Student: Which surface does this nanobody cover on its target, a carboxyltransferase domain-containing protein from Gammaproteobacteria?

The target sequence is: MKPRIEVVAIDCLMLRLFDDIAESNMPWMLAASERLRASFAGQLIDLVPSYTTLMVHYDLLALSPAQARELINQALTGLQP

The starting nanobody is: QVQLQESGGGLVQPGGSLRLSCAASGSVFSLNNFGWYRQAPGKQRELVAAIDSDGTAFYADSVKGRFTISRDNAKNTVYLQMNSLKPEDTAVYYCTARDPITRERYWGQGTQVTVSS

Folding the sequences together gives this model.
């Protein structure tokens, strides 16, 4: 897992966890989703998982883009499936 | 308590311009960040522009270069200058503000913008 963050909109970041689709990704995707929801808490508008990515839609009036990136990095620290 | 009141919406032809205003009243001293959201029929509300207490502005890609957010702190008013309007900009536009101390989020009642021939 090599996490990468891409800007996809003014208040949306795309977190890419995997390069390839695999059934073994699911435990990681679920674990990351739970961590992100806890990390962003009430400042999360929506979290949309896909096969290898998570789209993080956050409240830009509450979090700057730099703060949102930091919350993502913190959520992934020590992540276990 | 904070109240936000939008004004300046209306009907305009494609290529035209409108200026929206959002006047904040009440306990406005601690408000830091303002934004404009819009919601078109059948679509989710989306952030269009935001401005922080330092005057730094953020824009959605769909409006960048055409819309300008600004603030007049003496009047507790935020503006959205909308130029080169397209039919896709048709929506109800909502002003929003945040109080970082109470963490409250305030919304106006919205103003309709319709871009049509």
């Amino acid at each position: 897992m090599k996490p990468r963050i891409e800007v996809v909109a003014i208040d949306c970041l795309m977190l890419r966890l995997f390069d390839d689709i695999a059934e073994s990704n699911m435990p990681w995707m679920l674990a990351a989703s739970e961590r992100l929801r806890a990390s962003f808490a009430g400042q999360l508008i929506d979290l949309v998982p896909s096969y290898t990515t998570l789209m993080v839609h956050y409240d830009l009036l509450a979090l700057s883009p730099a703060q949102a990136r930091e919350l993502i990095n913190q959520a992934l620290t020590g992540l276990q499936p | 308590q904070v109240q936000l009141q939008e004004s300046g919406g209306g009907l305009v032809q494609p290529g035209g311009s409108l200026r929206l205003s959002c006047a904040a009243s009440g306990s406005v001293f601690s408000l830091n960040n303002f934004g404009w959201y819009r919601q078109a029929p059948g679509k989710q509300r989306e952030l269009v522009a935001a401005i922080d207490s330092d005057g730094t502005a953020f824009y959605a890609d769909s409006v960048k270069g055409r819309f300008t957010i600004s603030r007049d702190n003496a009047k507790n008013t935020v503006y959205l200058q909308m130029n080169s309007l397209k039919p896709e900009d048709t929506a109800v536009y909502y002003c929003t503000a945040r109080d970082p101390i109470t963490r409250e989020r305030y919304w106006g009642q919205g103003t309709q913008v319709t871009v049509s021939s």

Tutor: Mostly loops: target Ile10 and Asp11, and the stretch from Asp59 to Ser64, with helical Pro65 beside it and Gln43 at the edge. Numbering is sequential along each chain, not an antibody scheme. All the structures and outcomes here come from computation, and none from an assay.

Student: How should tyrosine in place of Phe58 compare with the start? This CDR2 residue rests against target Ile10, Leu60 and Pro65.

Tutor: Predicted binding improves, making this mutant the current lead. Tyrosine keeps those partners, and binder Arg98 now reaches target Leu61. An aromatic ring plausibly suits this nonpolar patch, but the contacts don't explain the hydroxyl's benefit.

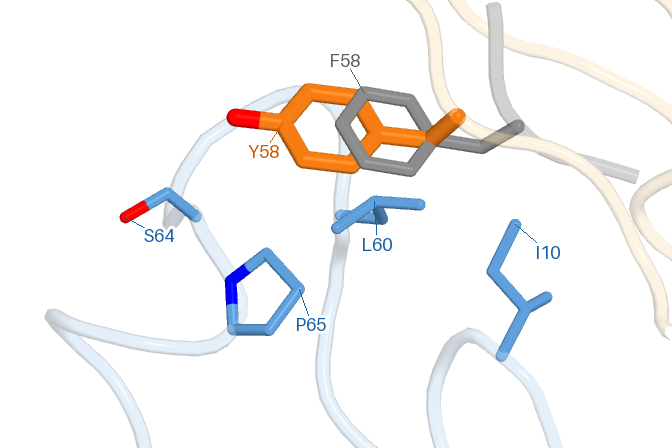
Tyrosine (orange) in place of Phe58 (gray), with target Ile10, Leu60 and Pro65 (blue). Throughout, dashed lines are the polar contacts of just the one model drawn; the description keeps to bonds found in a majority of the models.

Student: Would asparagine in place of Ser53, phenylalanine in place of Tyr58 and lysine in place of Arg105 mature affinity? Ser53 has no steady partner, Tyr58 covers that patch, and Arg105 in CDR3 forms a salt bridge with target Asp59 and lies against Leu61.

Tutor: No, predicted affinity erodes sharply, and no reliable complex emerges. The mutant undoes the previous gain, and lysine may bridge less well despite its charge.

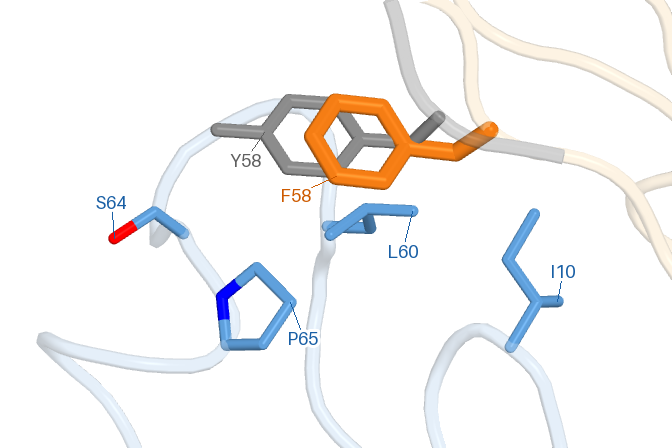
Phenylalanine in place of Tyr58, with target Ile10, Leu60 and Pro65.

Student: Keep or toss histidine in place of Asp52, with asparagine in place of Tyr58? Asp52, in CDR2, has no stable contact, while Tyr58 sits on the nonpolar patch.

Tutor: Keep; modelled binding improves, and both enter the current lead. His52 hydrogen-bonds to the backbone of target Leu60 and meets Ser64, while Asn58 retains the patch. Binder Ala50 gains target Leu60, and binder Arg98 pairs with target Asp59. The new hydrogen bond is a plausible cause, though the mutations come together.

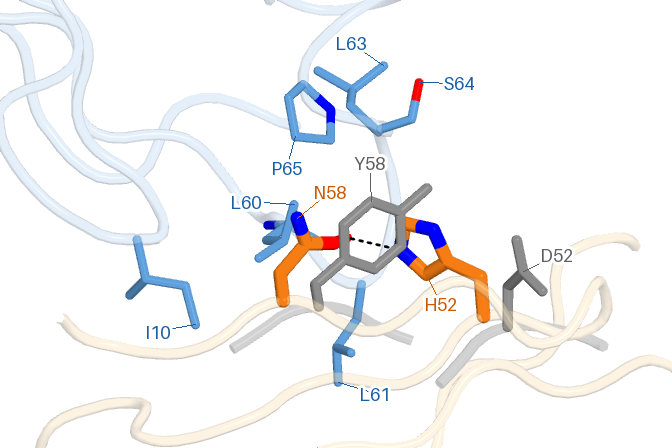
Histidine in place of Asp52 and asparagine in place of Tyr58, with target Ile10, Leu60 and Ser64.

Student: Does leucine in place of Gly35, with phenylalanine in place of Arg105, hurt or help? Gly35 in CDR1 grazes target Leu61, and Arg105 holds its salt bridge.

Tutor: It is predicted to hurt badly, leaving no trustworthy pose. Phenylalanine cannot pair with target Asp59, and leucine may crowd the space around target Leu61.

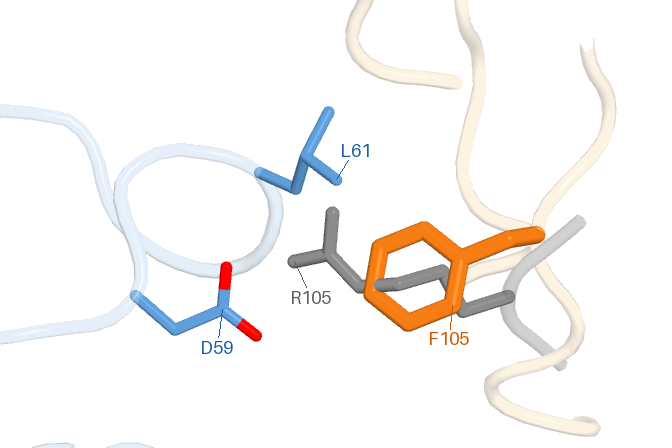
Phenylalanine in place of Arg105, with target Asp59 and Leu61.

Student: What is the verdict on tyrosine in place of Arg98 and leucine in place of Pro100, both in CDR3? Arg98 contacts target Asp59, Leu61 and Ala62; Pro100 touches nothing consistently.

Tutor: Favourable; computed binding rises, and both are carried forward. Tyr98 gives up the salt bridge but still covers target Leu61 and Ala62. Leu100 finds no steady partner, and binder Asn33 loses its packing against target Leu61. A ring may suit those nonpolar residues, or removing proline may relax the loop.

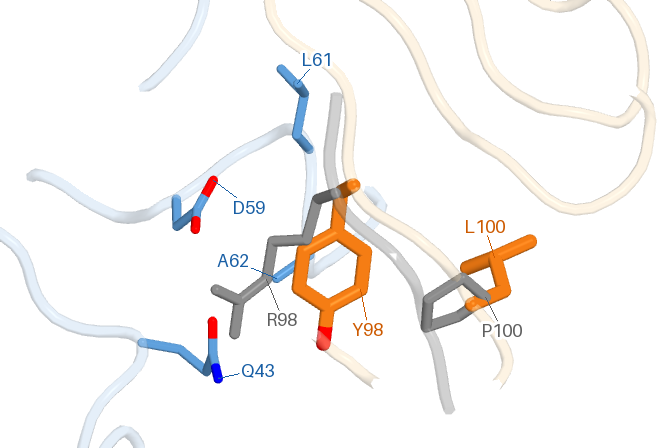
Tyrosine in place of Arg98 and leucine in place of Pro100, with target Asp59, Leu61 and Ala62.

Student: What happens with tyrosine in place of Asn58, which now touches target Ile10 and Leu60?

Tutor: Expected binding stays about level, so the current lead stands. Tyrosine adds target Pro65 and binder His52 regains target Ser64, but binder Leu47 loses target Leu61, and binder Ala50 and His52 lose packing against target Leu60. The gains and losses may cancel.

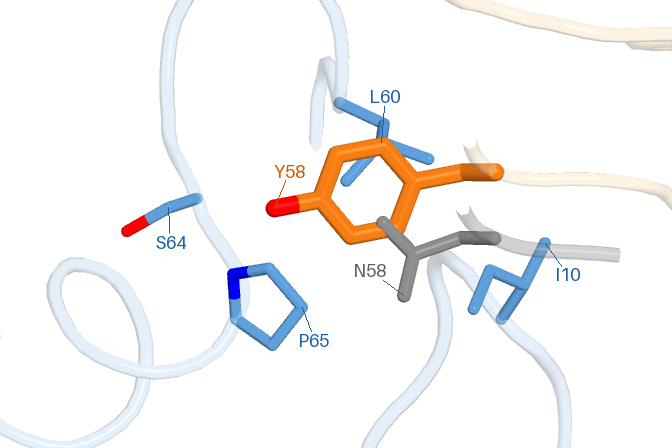
Tyrosine in place of Asn58, with target Ile10, Leu60 and Pro65.

Student: How should tyrosine in place of Asn58 fare alongside methionine in place of Phe34 and phenylalanine in place of Tyr59? Asn58 has the same partners, Phe34 in CDR1 brushes target Leu61, and Tyr59 in CDR2 brushes target Ile10.

Tutor: Binding is predicted to improve, and all three join the current lead. Tyr58 spans target Ile10, Leu60 and Pro65, while Met34 and Phe59 remain marginal. Binder Asn33 and His52 regain packing, as Leu47 and Ala50 lose some. Since Tyr58 alone is neutral, one or both companions probably contribute, perhaps by settling the loops.

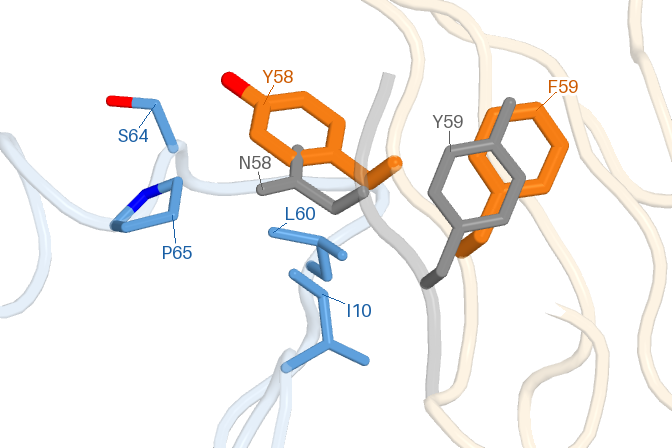
Tyrosine in place of Asn58 and phenylalanine in place of Tyr59, with target Ile10, Leu60 and Pro65.

Student: Would serine in place of Asn33, asparagine in place of Tyr58 and alanine in place of Tyr98 mature affinity? Asn33 in CDR1 nestles against target Leu61 and hydrogen-bonds to its backbone; the tyrosines cover their nonpolar patches.

Tutor: No, computed affinity falls steeply, with no dependable pose. Shrinking three interface residues at once probably removes too much contact.

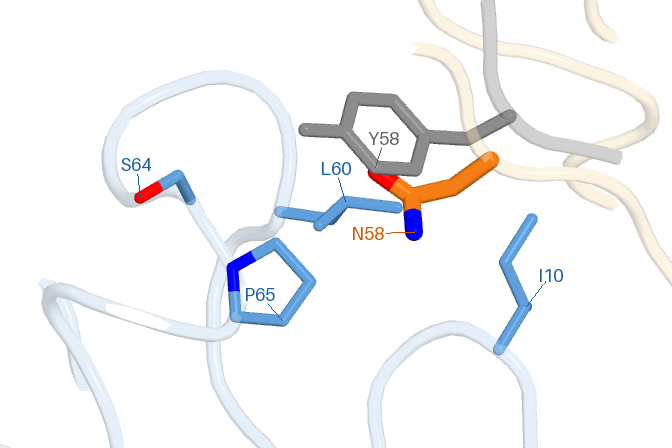
Asparagine in place of Tyr58, with target Ile10, Leu60 and Pro65.

Student: Keep or toss lysine in place of Arg103, a CDR3 residue that skims target Gln43?

Tutor: Either; predicted binding is about the same, and the current lead keeps arginine. Lysine makes no lasting contact, suggesting that this edge contributes little.

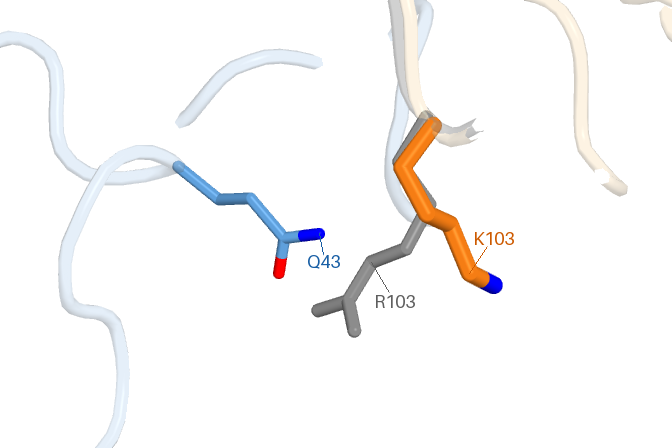
Lysine in place of Arg103, with target Gln43.

Student: Do phenylalanine in place of Tyr98, tyrosine in place of Arg103 and phenylalanine in place of Arg105 help or hurt? Tyr98 and Arg105 share target Leu61, and Arg103 lies near target Gln43.

Tutor: They are expected to hurt greatly, and the binder's placement becomes uncertain. Losing the bridge to target Asp59 is a likely factor, though it isn't isolated.

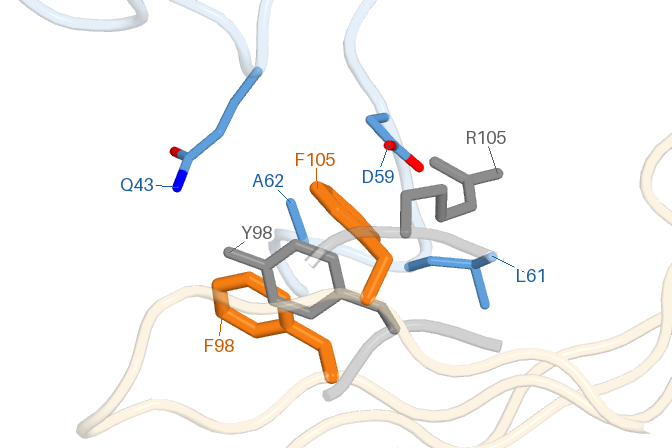
Phenylalanine in place of both Tyr98 and Arg105, with target Asp59, Leu61 and Ala62.

Student: What is your verdict on glycine in place of Asn33, which holds target Leu61?

Tutor: Strongly unfavourable for modelled binding. Glycine makes a backbone-to-backbone hydrogen bond with that leucine but loses the packing. Binder Asn32 gains bonds to the backbone of target Leu61 and Ala62, and binder Leu47 reaches target Ile10. Apparently these cannot replace the fit of asparagine's side chain.

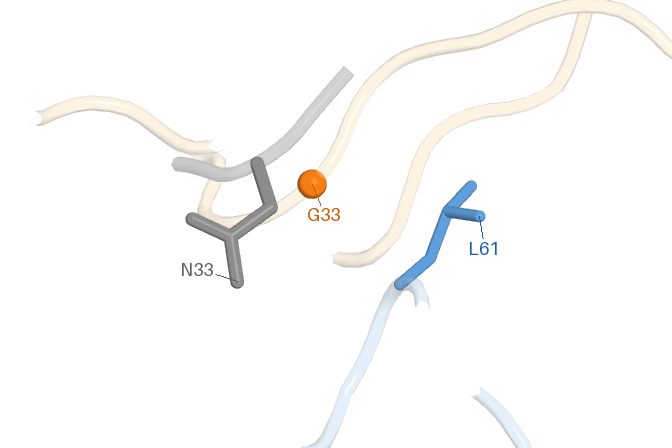
Glycine in place of Asn33, with target Leu61.

Student: What happens at that same contact with tyrosine in place of Asn33?

Tutor: Predicted binding drops heavily, and no convincing complex forms. The ring is probably too large for the space asparagine occupies.

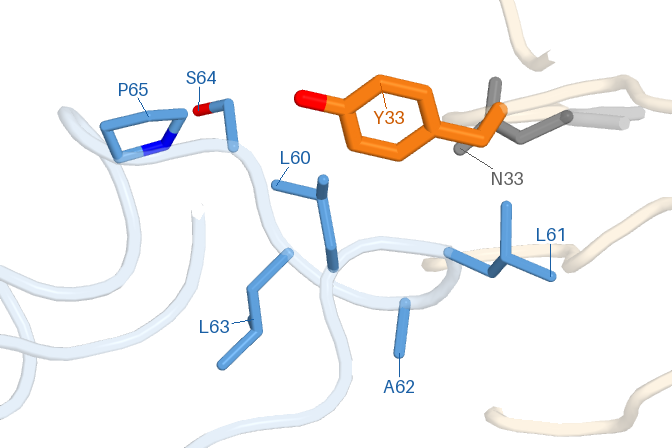
Tyrosine in place of Asn33, with target Leu60 through Pro65.

Student: What should I expect from threonine in place of Asn33 and leucine in place of Met34? Both touch target Leu61, Met34 only faintly.

Tutor: Binding is predicted to be far weaker than the current lead's. Thr33 keeps both the hydrogen bond and the packing, while Leu34 has no steady contact. Target Ile10 loses binder Tyr58 and gains binder Leu47. These shifts don't readily explain so large a loss.

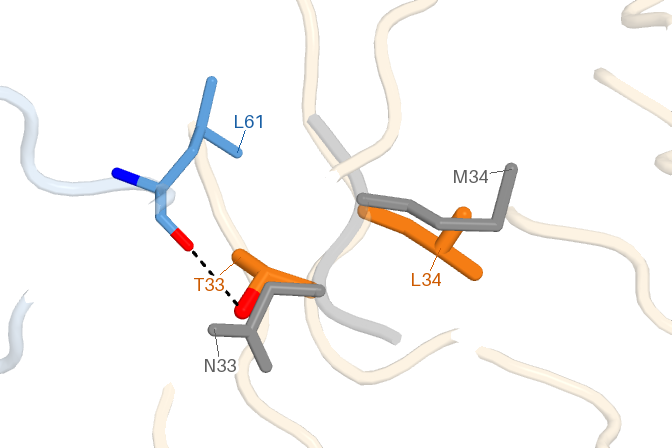
Threonine in place of Asn33 and leucine in place of Met34, with target Leu61.

Student: Is leucine in place of Phe59, with aspartate in place of Tyr98, affinity-maturing? Phe59 grazes target Ile10, and Tyr98 covers target Leu61 and Ala62.

Tutor: No, expected affinity erodes severely, without a credible pose. Aspartate would put a charge against nonpolar residues and might repel target Asp59.

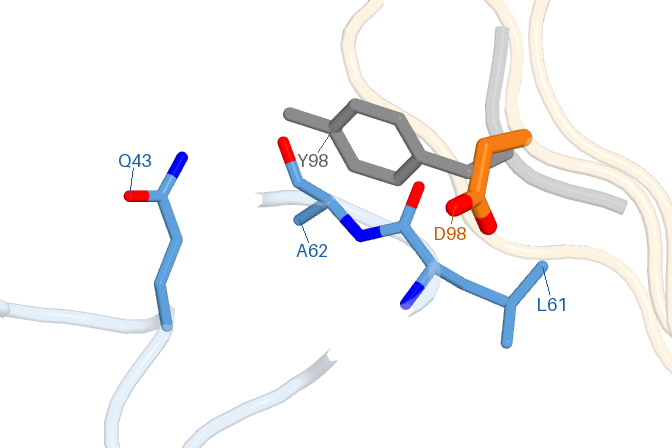
Aspartate in place of Tyr98, laid onto the earlier design's pose, with target Leu61 and Ala62.

Student: Keep or toss alanine in place of Tyr58 and serine in place of Thr96? Tyr58 spans target Ile10, Leu60 and Pro65, and Thr96 in CDR3 presses on target Leu61.

Tutor: Toss; computed binding worsens. Ala58 reaches only target Ile10, which binder Leu47 also picks up, and Ser96 scarcely meets target Leu61. Both smaller residues probably leave nonpolar surface less covered.

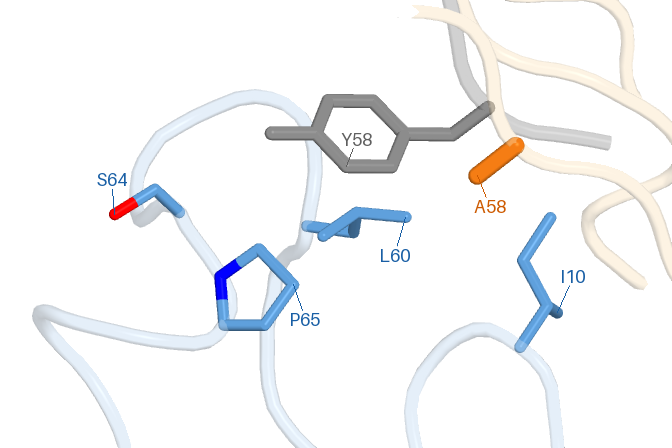
Alanine in place of Tyr58, with target Ile10, Leu60 and Pro65.

Student: Do leucine in place of Phe59, leucine in place of Arg103 and aspartate in place of Arg105 hurt or help? The first two skim target Ile10 and Gln43 respectively, and Arg105 pairs with target Asp59.

Tutor: They hurt badly in the prediction, which gives no secure pose. Reversing the charge at 105 likely turns attraction into repulsion.

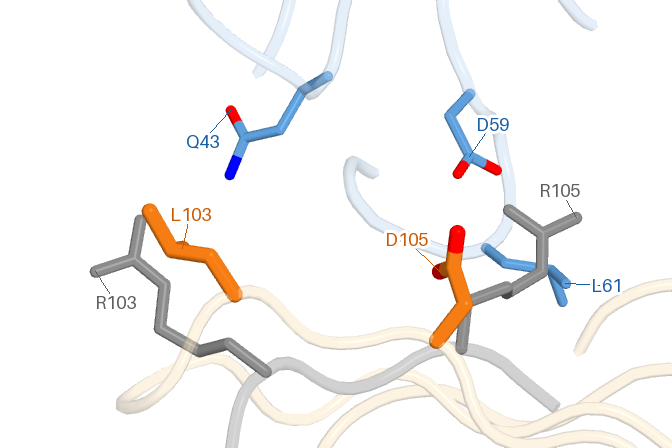
Aspartate in place of Arg105 and leucine in place of Arg103, with target Gln43, Asp59 and Leu61.

Student: How would you judge proline in place of Met34 and valine in place of Tyr98? Met34 brushes target Leu61, while Tyr98 lies across it and target Ala62.

Tutor: Very unfavourable for predicted binding. Pro34 stays marginal, Val98 only grazes target Asp59 and Leu61, and binder Arg105 loses its packing on that leucine. Valine may be too short, and proline may distort the backbone beside Asn33.

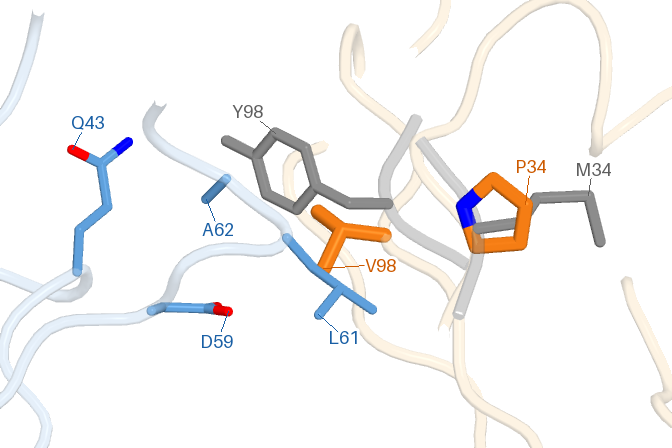
Valine in place of Tyr98 and proline in place of Met34, with target Asp59, Leu61 and Ala62.

Student: What happens with lysine in place of His52, which bonds to the backbone of target Leu60 and leans on Ser64?

Tutor: Modelled binding decreases greatly. Lysine keeps the hydrogen bond but loses target Ser64, suggesting that the compact ring's fit matters too.

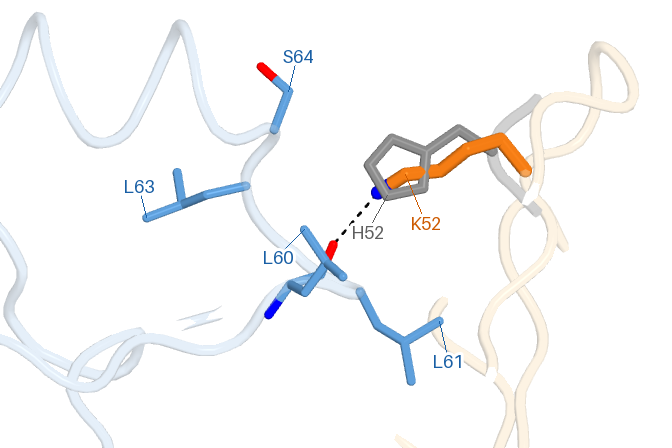
Lysine in place of His52, with target Leu60 and Ser64.

Student: How should aspartate in place of Thr96, phenylalanine in place of Tyr98 and isoleucine in place of Arg103 fare? The first two contact target Leu61, and Arg103 skims target Gln43.

Tutor: Binding is expected to be much impaired, with no reliable arrangement. Burying a charge against that leucine may be responsible, though the other mutations could contribute.

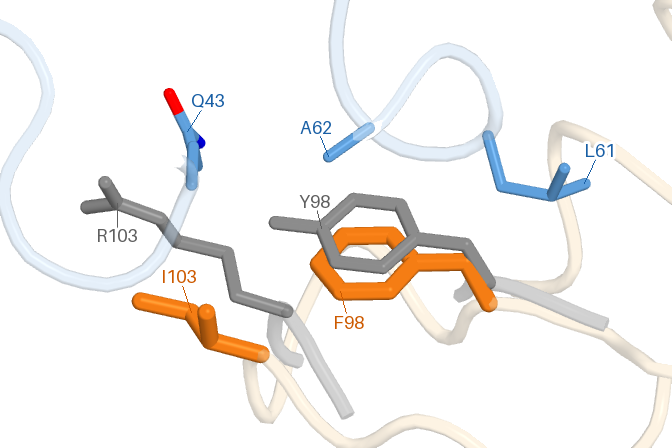
Phenylalanine in place of Tyr98 and isoleucine in place of Arg103, laid onto the earlier design's pose, with target Gln43, Leu61 and Ala62.

Student: Which design is best overall?

Tutor: The current lead, carrying Met34, His52, Tyr58, Phe59, Tyr98 and Leu100. It is predicted to bind far better than the start, with a confidently modelled interface.

Its sequence is: QVQLQESGGGLVQPGGSLRLSCAASGSVFSLNNMGWYRQAPGKQRELVAAIHSDGTAYFADSVKGRFTISRDNAKNTVYLQMNSLKPEDTAVYYCTAYDLITRERYWGQGTQVTVSS

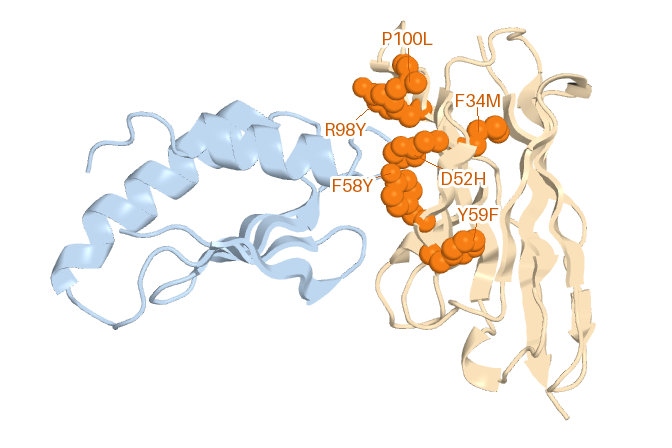
The final complex, with the target pale blue, the binder pale orange and side chains that differ from the start as orange spheres.

Student: So what does this target want from a binder?

Tutor: The predictions favour surrounding target Leu61 with binder Asn33, Thr96, Tyr98 and Arg105. That means a compact amide at 33 to bond to the target backbone, a small uncharged residue at 96, a large side chain at 98 that also covers target Ala62, and arginine at 105 to pair with target Asp59.

Around target Leu60, they favour histidine at 52 for its backbone bond and its fit against target Ser64, with framework Leu47 resting on target Leu60 and Asp11. Tyrosine at 58 extends the cover to target Ile10 and Pro65, although asparagine does about as well in one setting.

They argue against glycine or tyrosine at 33 and lysine at 52. Less certainly, because these come with other mutations, they disfavour replacing Arg105, putting acids at 96 or 98, and trimming 58 or 98 to small nonpolar side chains.